# Minibinder mutants against propionate 3-nitronate monooxygenase

The target is propionate 3-nitronate monooxygenase from Pseudomonadota.

Target sequence: MGHDNWRSSAITRNLGLRFPILQGPFGSGHSSAELAAAVTNAGGLGAYGAHHLSGEEILALAGDIRRRCDGPFNLNLWIPREKEWGPASDPARELAYLQRLAPMYRELSLLEPAHAENPLHRFEDQVEAVLEARPAVFSFVFGIPTPSILARCAERGIRTLGAATTVAEAVALEAAGVDMVIASGLEAGGHRPAFLTEPDPRSLLTTFTLLPQVRDAVSIPVIAAGGIADRRGVRAAMALGADAVQVGTAFLACNESGASRLHKRLLHQQGSTDTVLTRVASGRMARYIRNRLTESSAGWPDPALPYPFQMSLTQSLSRASMDRNLPDFATMAAGQTAGLCRHFSAAELMAALIEDPAQAAAPTT

Starting minibinder sequence: MEESFQKFLAKMVEKYPDPFWKKQFEAIYLRFLYFRKTGADIDKGVDRFLKSYKKRRPEKNVKIIKDYLKEFLKWWNSQ

Predicted starting complex, target first:
Amino acid sequence: MGHDNWRSSAITRNLGLRFPILQGPFGSGHSSAELAAAVTNAGGLGAYGAHHLSGEEILALAGDIRRRCDGPFNLNLWIPREKEWGPASDPARELAYLQRLAPMYRELSLLEPAHAENPLHRFEDQVEAVLEARPAVFSFVFGIPTPSILARCAERGIRTLGAATTVAEAVALEAAGVDMVIASGLEAGGHRPAFLTEPDPRSLLTTFTLLPQVRDAVSIPVIAAGGIADRRGVRAAMALGADAVQVGTAFLACNESGASRLHKRLLHQQGSTDTVLTRVASGRMARYIRNRLTESSAGWPDPALPYPFQMSLTQSLSRASMDRNLPDFATMAAGQTAGLCRHFSAAELMAALIEDPAQAAAPTT
Amino acid sequence: MEESFQKFLAKMVEKYPDPFWKKQFEAIYLRFLYFRKTGADIDKGVDRFLKSYKKRRPEKNVKIIKDYLKEFLKWWNSQ
């Protein structure tokens, strides 16, 4: 069997990392250049979820990260879908859903959105900016970039990383020529990055069950995501055959992340953070901290509008709630290991994730 | 085409009965469905797959996969 050399893998060698630890690429302003740089400086792969940014903003962001670190980083985009699952948006559905949200808007003295809209930047412009920025990694969720984009990444030395929630999705990513794949278990905070089959809560796979099946099915490097918050989760994922881990919620809780003070405080509350899967925030299935919005909407007969129209109805409500330190209507992404968040700096978390269990002292308090 | 594949797969599983191989063989079928859907160059896709597979898997597994691919390509091209 040889010695346990879990810290060295195809991922660390290919990307020049000291440790096989990737930071999750939080979207909607929850990432920061500070966090990405801190993770990279500590020997992992820092990341930024850039799907909400224009091409110009992506270039500026990449420059900001480079001013803060000399190592590799990951820029993430969302692949546009030609057609969302479920019923299309229409004015009647939009009005019905706004009427459900109206009391919450009134409670915060906010103006309701007049209608649902598509606030997204052109994906092609975002991709051109990523290609120009030349990150070490371009990662993506909700699909696979075109062969042309993948070829242009390869020409520039940009490695590609896709996300899979099923074996079929992982095989599709490998077949397309994507360099690496995340096996994203149901425990993960934020969006379920499905692209071949609509997520069904009755059939989602945990990290423990998905990871070894993906590892058996593909030959490209596999990263485990979901349910990993400390050295135990890291070592378990590596034992199941992962080449690296992606940690989301624990890094989101760190001081350097762009998450609100409210969000970070709730992630650090031991035994009190509870999460649910819902479409209420964006129209796509994602895992959030349980609150009045998630619980009220679960009882509504009106299904969420498709992405991004649903997001256009909830985004300002969530933003105002977070800005006012009020949890009731904030859409705060969190994984099922939120109760294990114990670290306030990215450097401290990185040290804890890589700690050798045989040499670690048990906490006294 | 799915029914025809299941009949072909059953024959190959008899030759290689370990459940690991059934999963590997099914994954190759999924790769070819992807190639067909996208119009991808099959030869380049197979070359990339085999190059990666050789890096990750033992030589005895590589031999089985090559044997399977020979029979699979015959079946695939007859569809």

Every structure and every effect on binding described here comes from computation, not experiment.

## 1. R31Y

Should R31Y be adopted, the target is predicted to be held more weakly than by the template (the best design so far, here the starting sequence). The mutation replaces a flexible, positive side chain in the binder's helix 2 with a neutral aromatic one. Neither design can be placed reliably on the target, so contacts cannot explain the drop. R31 stays.

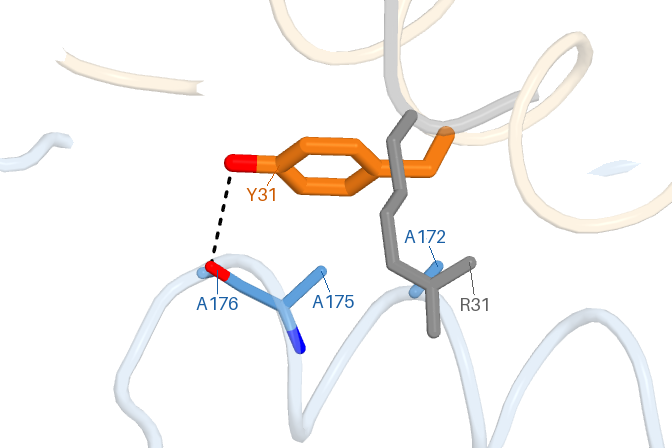
R31Y near target A172, A175 and A176, with the old binder laid onto the new pose; the old side chain is gray, the new one orange and target residues blue. Throughout, dashed lines are the polar contacts of just the one model drawn; the discussion ignores those that don't recur across predictions.

## 2. R48T

Following R48T, predicted binding is reduced. Threonine shortens this helix 3 side chain, removes its charge and generally suits a helix less well than arginine. Any of these could matter, but the binding mode is uncertain both before and after. The template is unchanged.

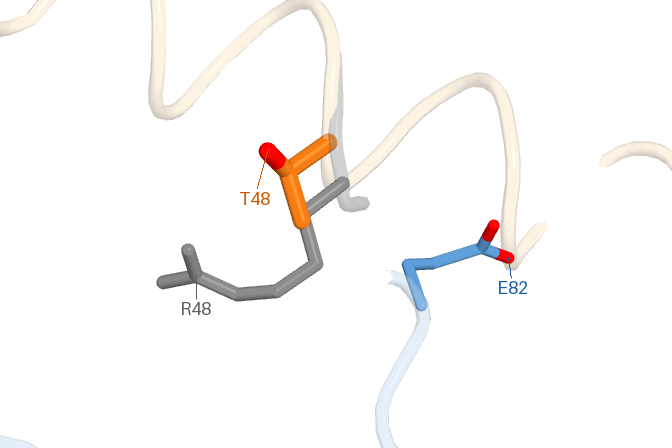
R48T near target E82, with the old binder laid onto the new pose.

## 3. F35W

Where F35W is made, the binder's predicted affinity climbs. The complex now has a well-defined arrangement, in which W35, in helix 2, rests against target A175 and hydrogen-bonds to its backbone. Tryptophan keeps an aromatic face and adds a ring NH that phenylalanine lacks, which plausibly helps fix the binder in one orientation. This mutant becomes the template.

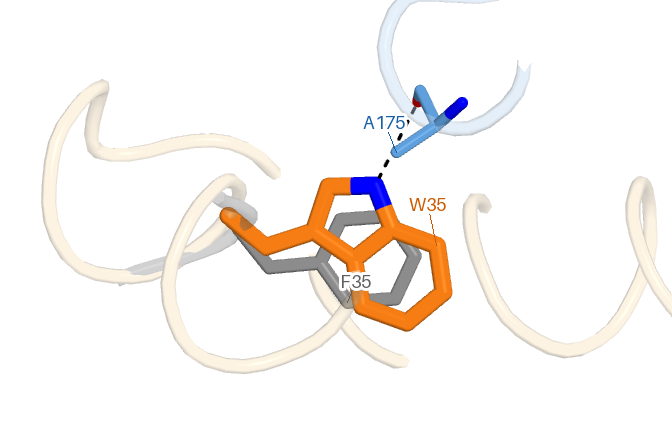
F35W beside target A175.

## 4. R48Y

In the R48Y mutant, modelled binding is far weaker than in the template. The template's R48 hydrogen-bonds to the backbone of target A175 and lies against target G177, close to where W35 binds. With tyrosine, the binder no longer has a dependable placement. Arginine's reach and hydrogen-bond donors probably suit this stretch of backbone, a reading that also fits the earlier loss with threonine. R48 is kept.

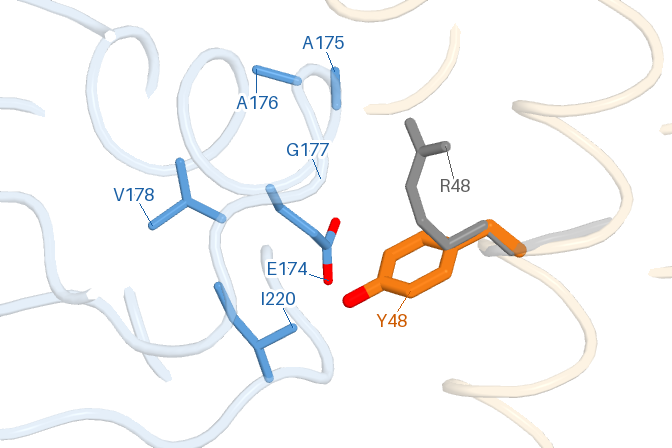
R48Y laid onto the template's pose, among target E174, A175, A176, G177, V178 and I220.

## 5. R56Q

R56Q in the binder: a much poorer predicted binder than the template. R56, in helix 3, forms a salt bridge with target D243 and leans on target R215 and S219. The glutamine mutant cannot be docked with confidence. Being shorter and neutral, glutamine cannot form that salt bridge, which suggests that arginine's contacts outweigh any repulsion from the nearby positive charge of target R215. The template retains R56.

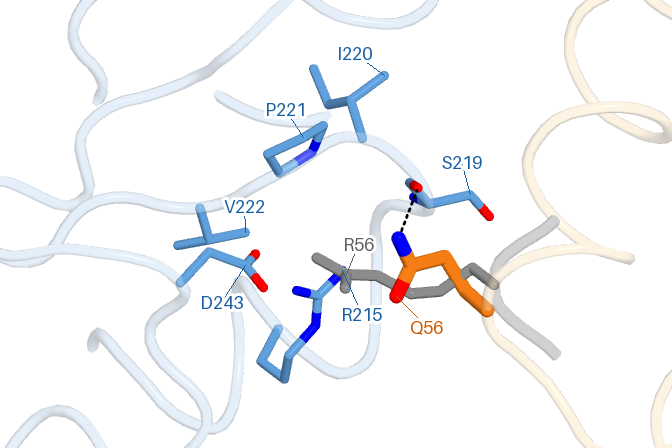
R56Q with target R215, S219, I220, P221, V222 and D243.

## 6. A27N

Should A27N be adopted, the target is expected to be held far more tightly. A27, in helix 2, only grazes target V171 and A217, whereas the larger asparagine sits against V171. A closer fit there may contribute, although N27 shows no hydrogen bond to the target.

Elsewhere, binder Q24 and S52 lose their hydrogen bonds to the backbones of target D216 and S219, respectively, so the contacts explain the large gain only in part. The template now carries A27N+F35W.

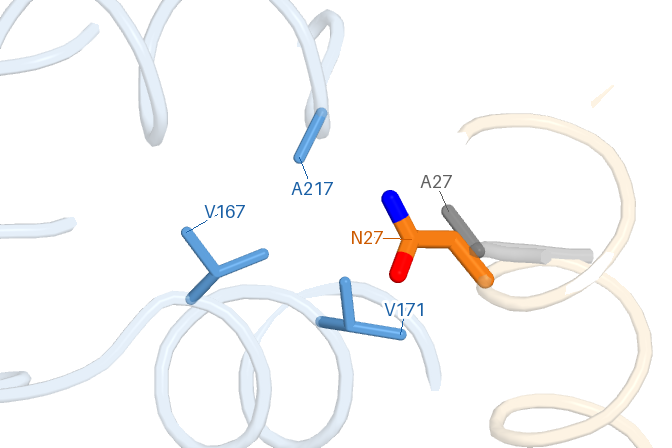
A27N facing target V167, V171 and A217.

## 7. N27I

Following N27I, computed binding is sharply reduced. Isoleucine keeps the contact with target V171 and adds one with A217, seemingly a good match for two nonpolar residues. Binder Q24 regains its hydrogen bond to the target D216 backbone, while binder Y34 and S52 pick up contacts with target A172 and S219, respectively. Binder L30, however, loses its hold on target A168.

The branched side chain may shift how helix 2 is seated, but the contacts do not clearly account for so large a loss. The template keeps N27.

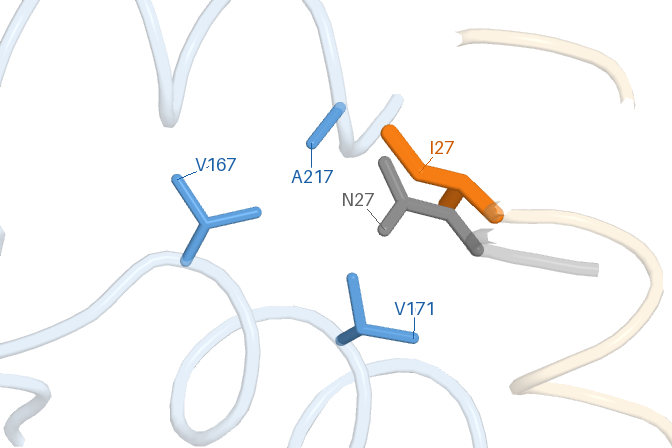
N27I facing target V167, V171 and A217.

## 8. F20G

Where F20G is made, the binder's modelled affinity drops. The ring of F20, in helix 2, lies against target D216, while glycine makes no lasting contact with the target. The hydrogen bond from binder Q24 to the D216 backbone returns without making up the difference. Lost packing is a likely cause, and glycine's flexibility may also loosen the helix. F20 stays.

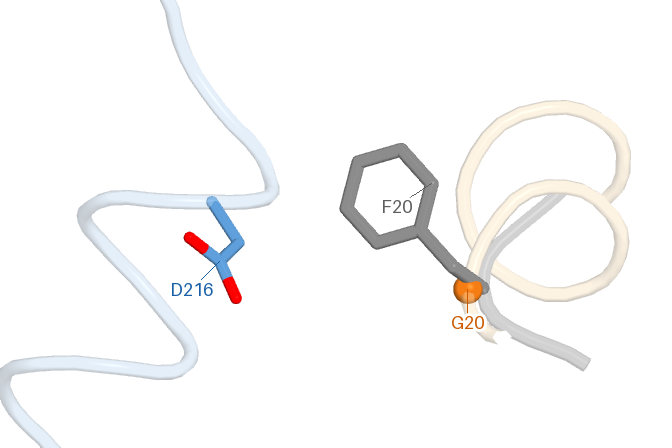
F20G beside target D216.

## 9. N27S

In the N27S mutant, predicted binding is much weaker than in the template. Serine only brushes target V171 and A217, as alanine did, and binder Q24 again hydrogen-bonds to the target D216 backbone.

A polar side chain alone is evidently not enough. Taken together, the substitutions suggest that alanine and serine are too small to engage target V171, while isoleucine reaches it with a less suitable shape or chemistry. N27 is retained.

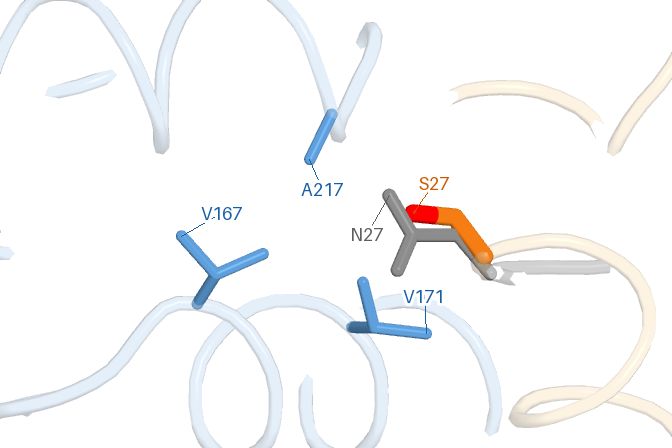
N27S facing target V167, V171 and A217.

## 10. L30V

L30V in the binder: expected to bind less well than the template. L30, in helix 2, reaches target A168, whereas the shorter valine meets target V171, which binder N27 and R31 already cover. The A168 contact also disappears in N27I, so both mutants hint that it is worth having. Valine's lower preference for helices could add to the cost. The mutation is not carried forward.

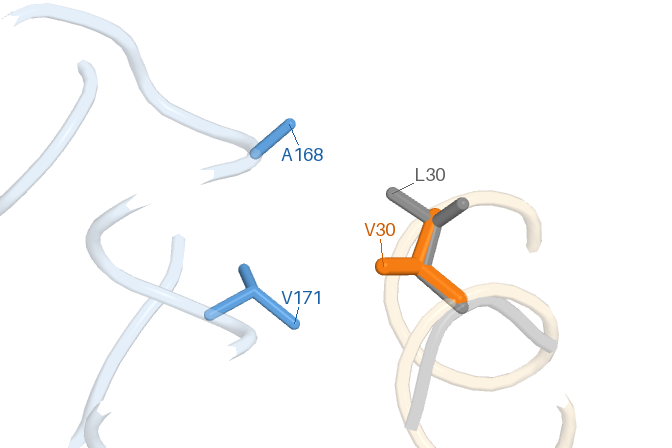
L30V with target A168 and V171.

## 11. F20Y

Should F20Y be adopted, the target is predicted to be held about as tightly as by the template. Tyrosine rests on target D216 as phenylalanine does, and its hydroxyl finds no evident partner on the target. Set beside F20G, this suggests that the ring is the useful feature.

Binder Q24 once more gains its hydrogen bond to the D216 backbone, with no clear net benefit. The template keeps F20.

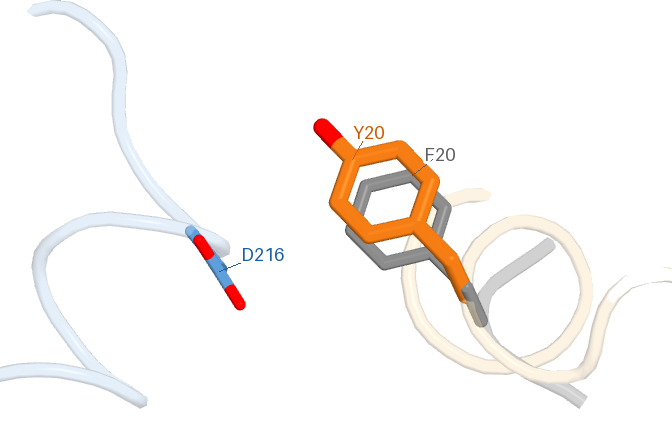
F20Y beside target D216.

## 12. R57V

Following R57V, modelled binding is greatly reduced. From a binder loop, R57 hydrogen-bonds to the backbones of target R215, D216 and V218, where a target helix gives way to a loop. Such sites often expose carbonyl oxygens, which arginine can bridge, here despite the like charge of target R215. Valine's short side chain has no donors, and the mutant finds no convincing position on the target. R57 stays.

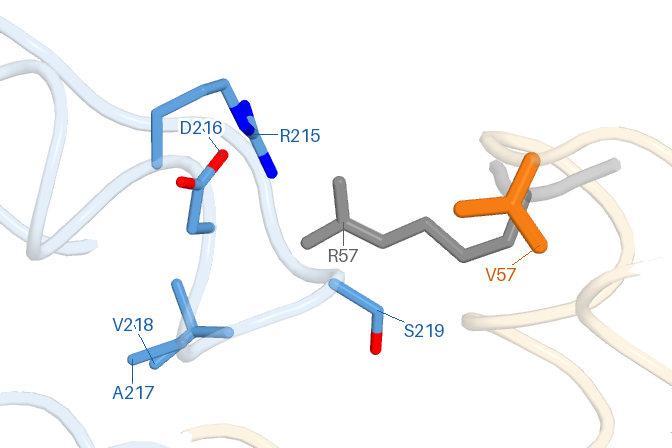
R57V with target R215, D216, A217, V218 and S219.

## 13. R57Y

Where R57Y is made, the binder's computed affinity falls steeply, and its placement again becomes uncertain. Tyrosine offers bulk and a hydroxyl, but is unlikely to reproduce the network that R57 makes with the target backbone. Since a small and a large replacement both fare badly, the position probably depends on arginine's charged, hydrogen-bonding tip more than on size. The template is unchanged.

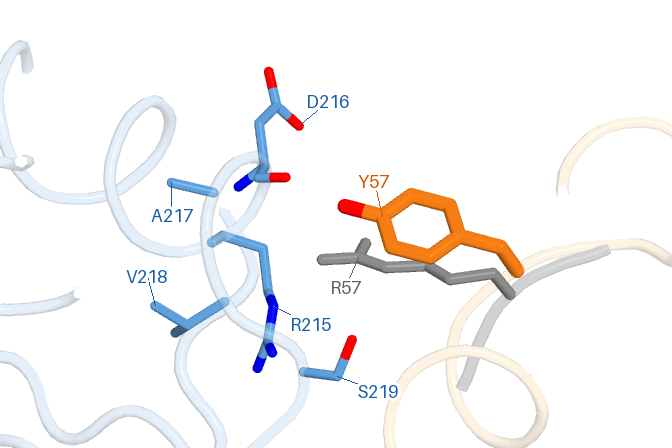
R57Y laid onto the template's pose, with target R215, D216, A217, V218 and S219.

## The best design and what the target favors

The top-ranked design is A27N+F35W, predicted to bind far better than the starting sequence and with a confidently modelled interface.

Final sequence: MEESFQKFLAKMVEKYPDPFWKKQFENIYLRFLYWRKTGADIDKGVDRFLKSYKKRRPEKNVKIIKDYLKEFLKWWNSQ

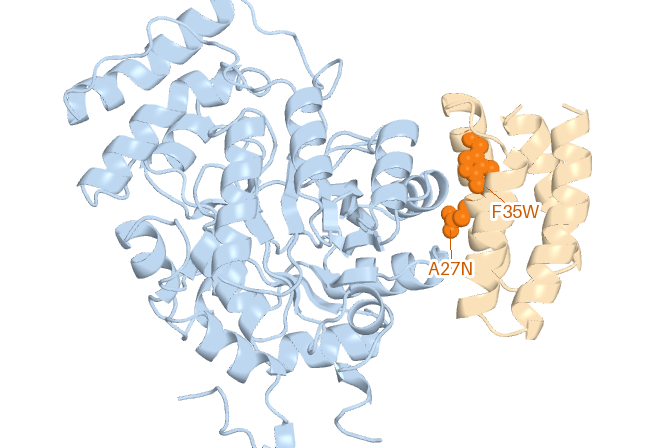
The whole final complex, with the target pale blue, the binder pale orange and the side chains of A27N+F35W as orange spheres.

The predictions favor a binder whose helix 2 fits closely against the target's largely nonpolar helical surface around A168, V171 and A175. Binder position 27 does best with asparagine against target V171, position 30 with leucine reaching A168, and position 35 with tryptophan, which both touches A175 and hydrogen-bonds to its backbone. Position 20 accepts phenylalanine or tyrosine against target D216. Binder Y34 covers target I144, A175 and A176, though no mutant tests it.

Around this surface, the predictions favor binder arginines, most of them bonded to target backbone. In the final model, R31 lies over target V171 and A175, forms a salt bridge with E174 and hydrogen-bonds to the A217 backbone. R48 engages the target A175 backbone, R56 pairs with target D243, and R57 bridges the backbones of target R215, D216 and V218.

The changes to avoid, by these predictions, are neutral replacements for those arginines, glycine at 20, valine at 30, and alanine, serine or isoleucine at 27. Extra contacts alone are a poor guide: neither the added packing of I27 nor the Q24 hydrogen bond comes with better predicted binding.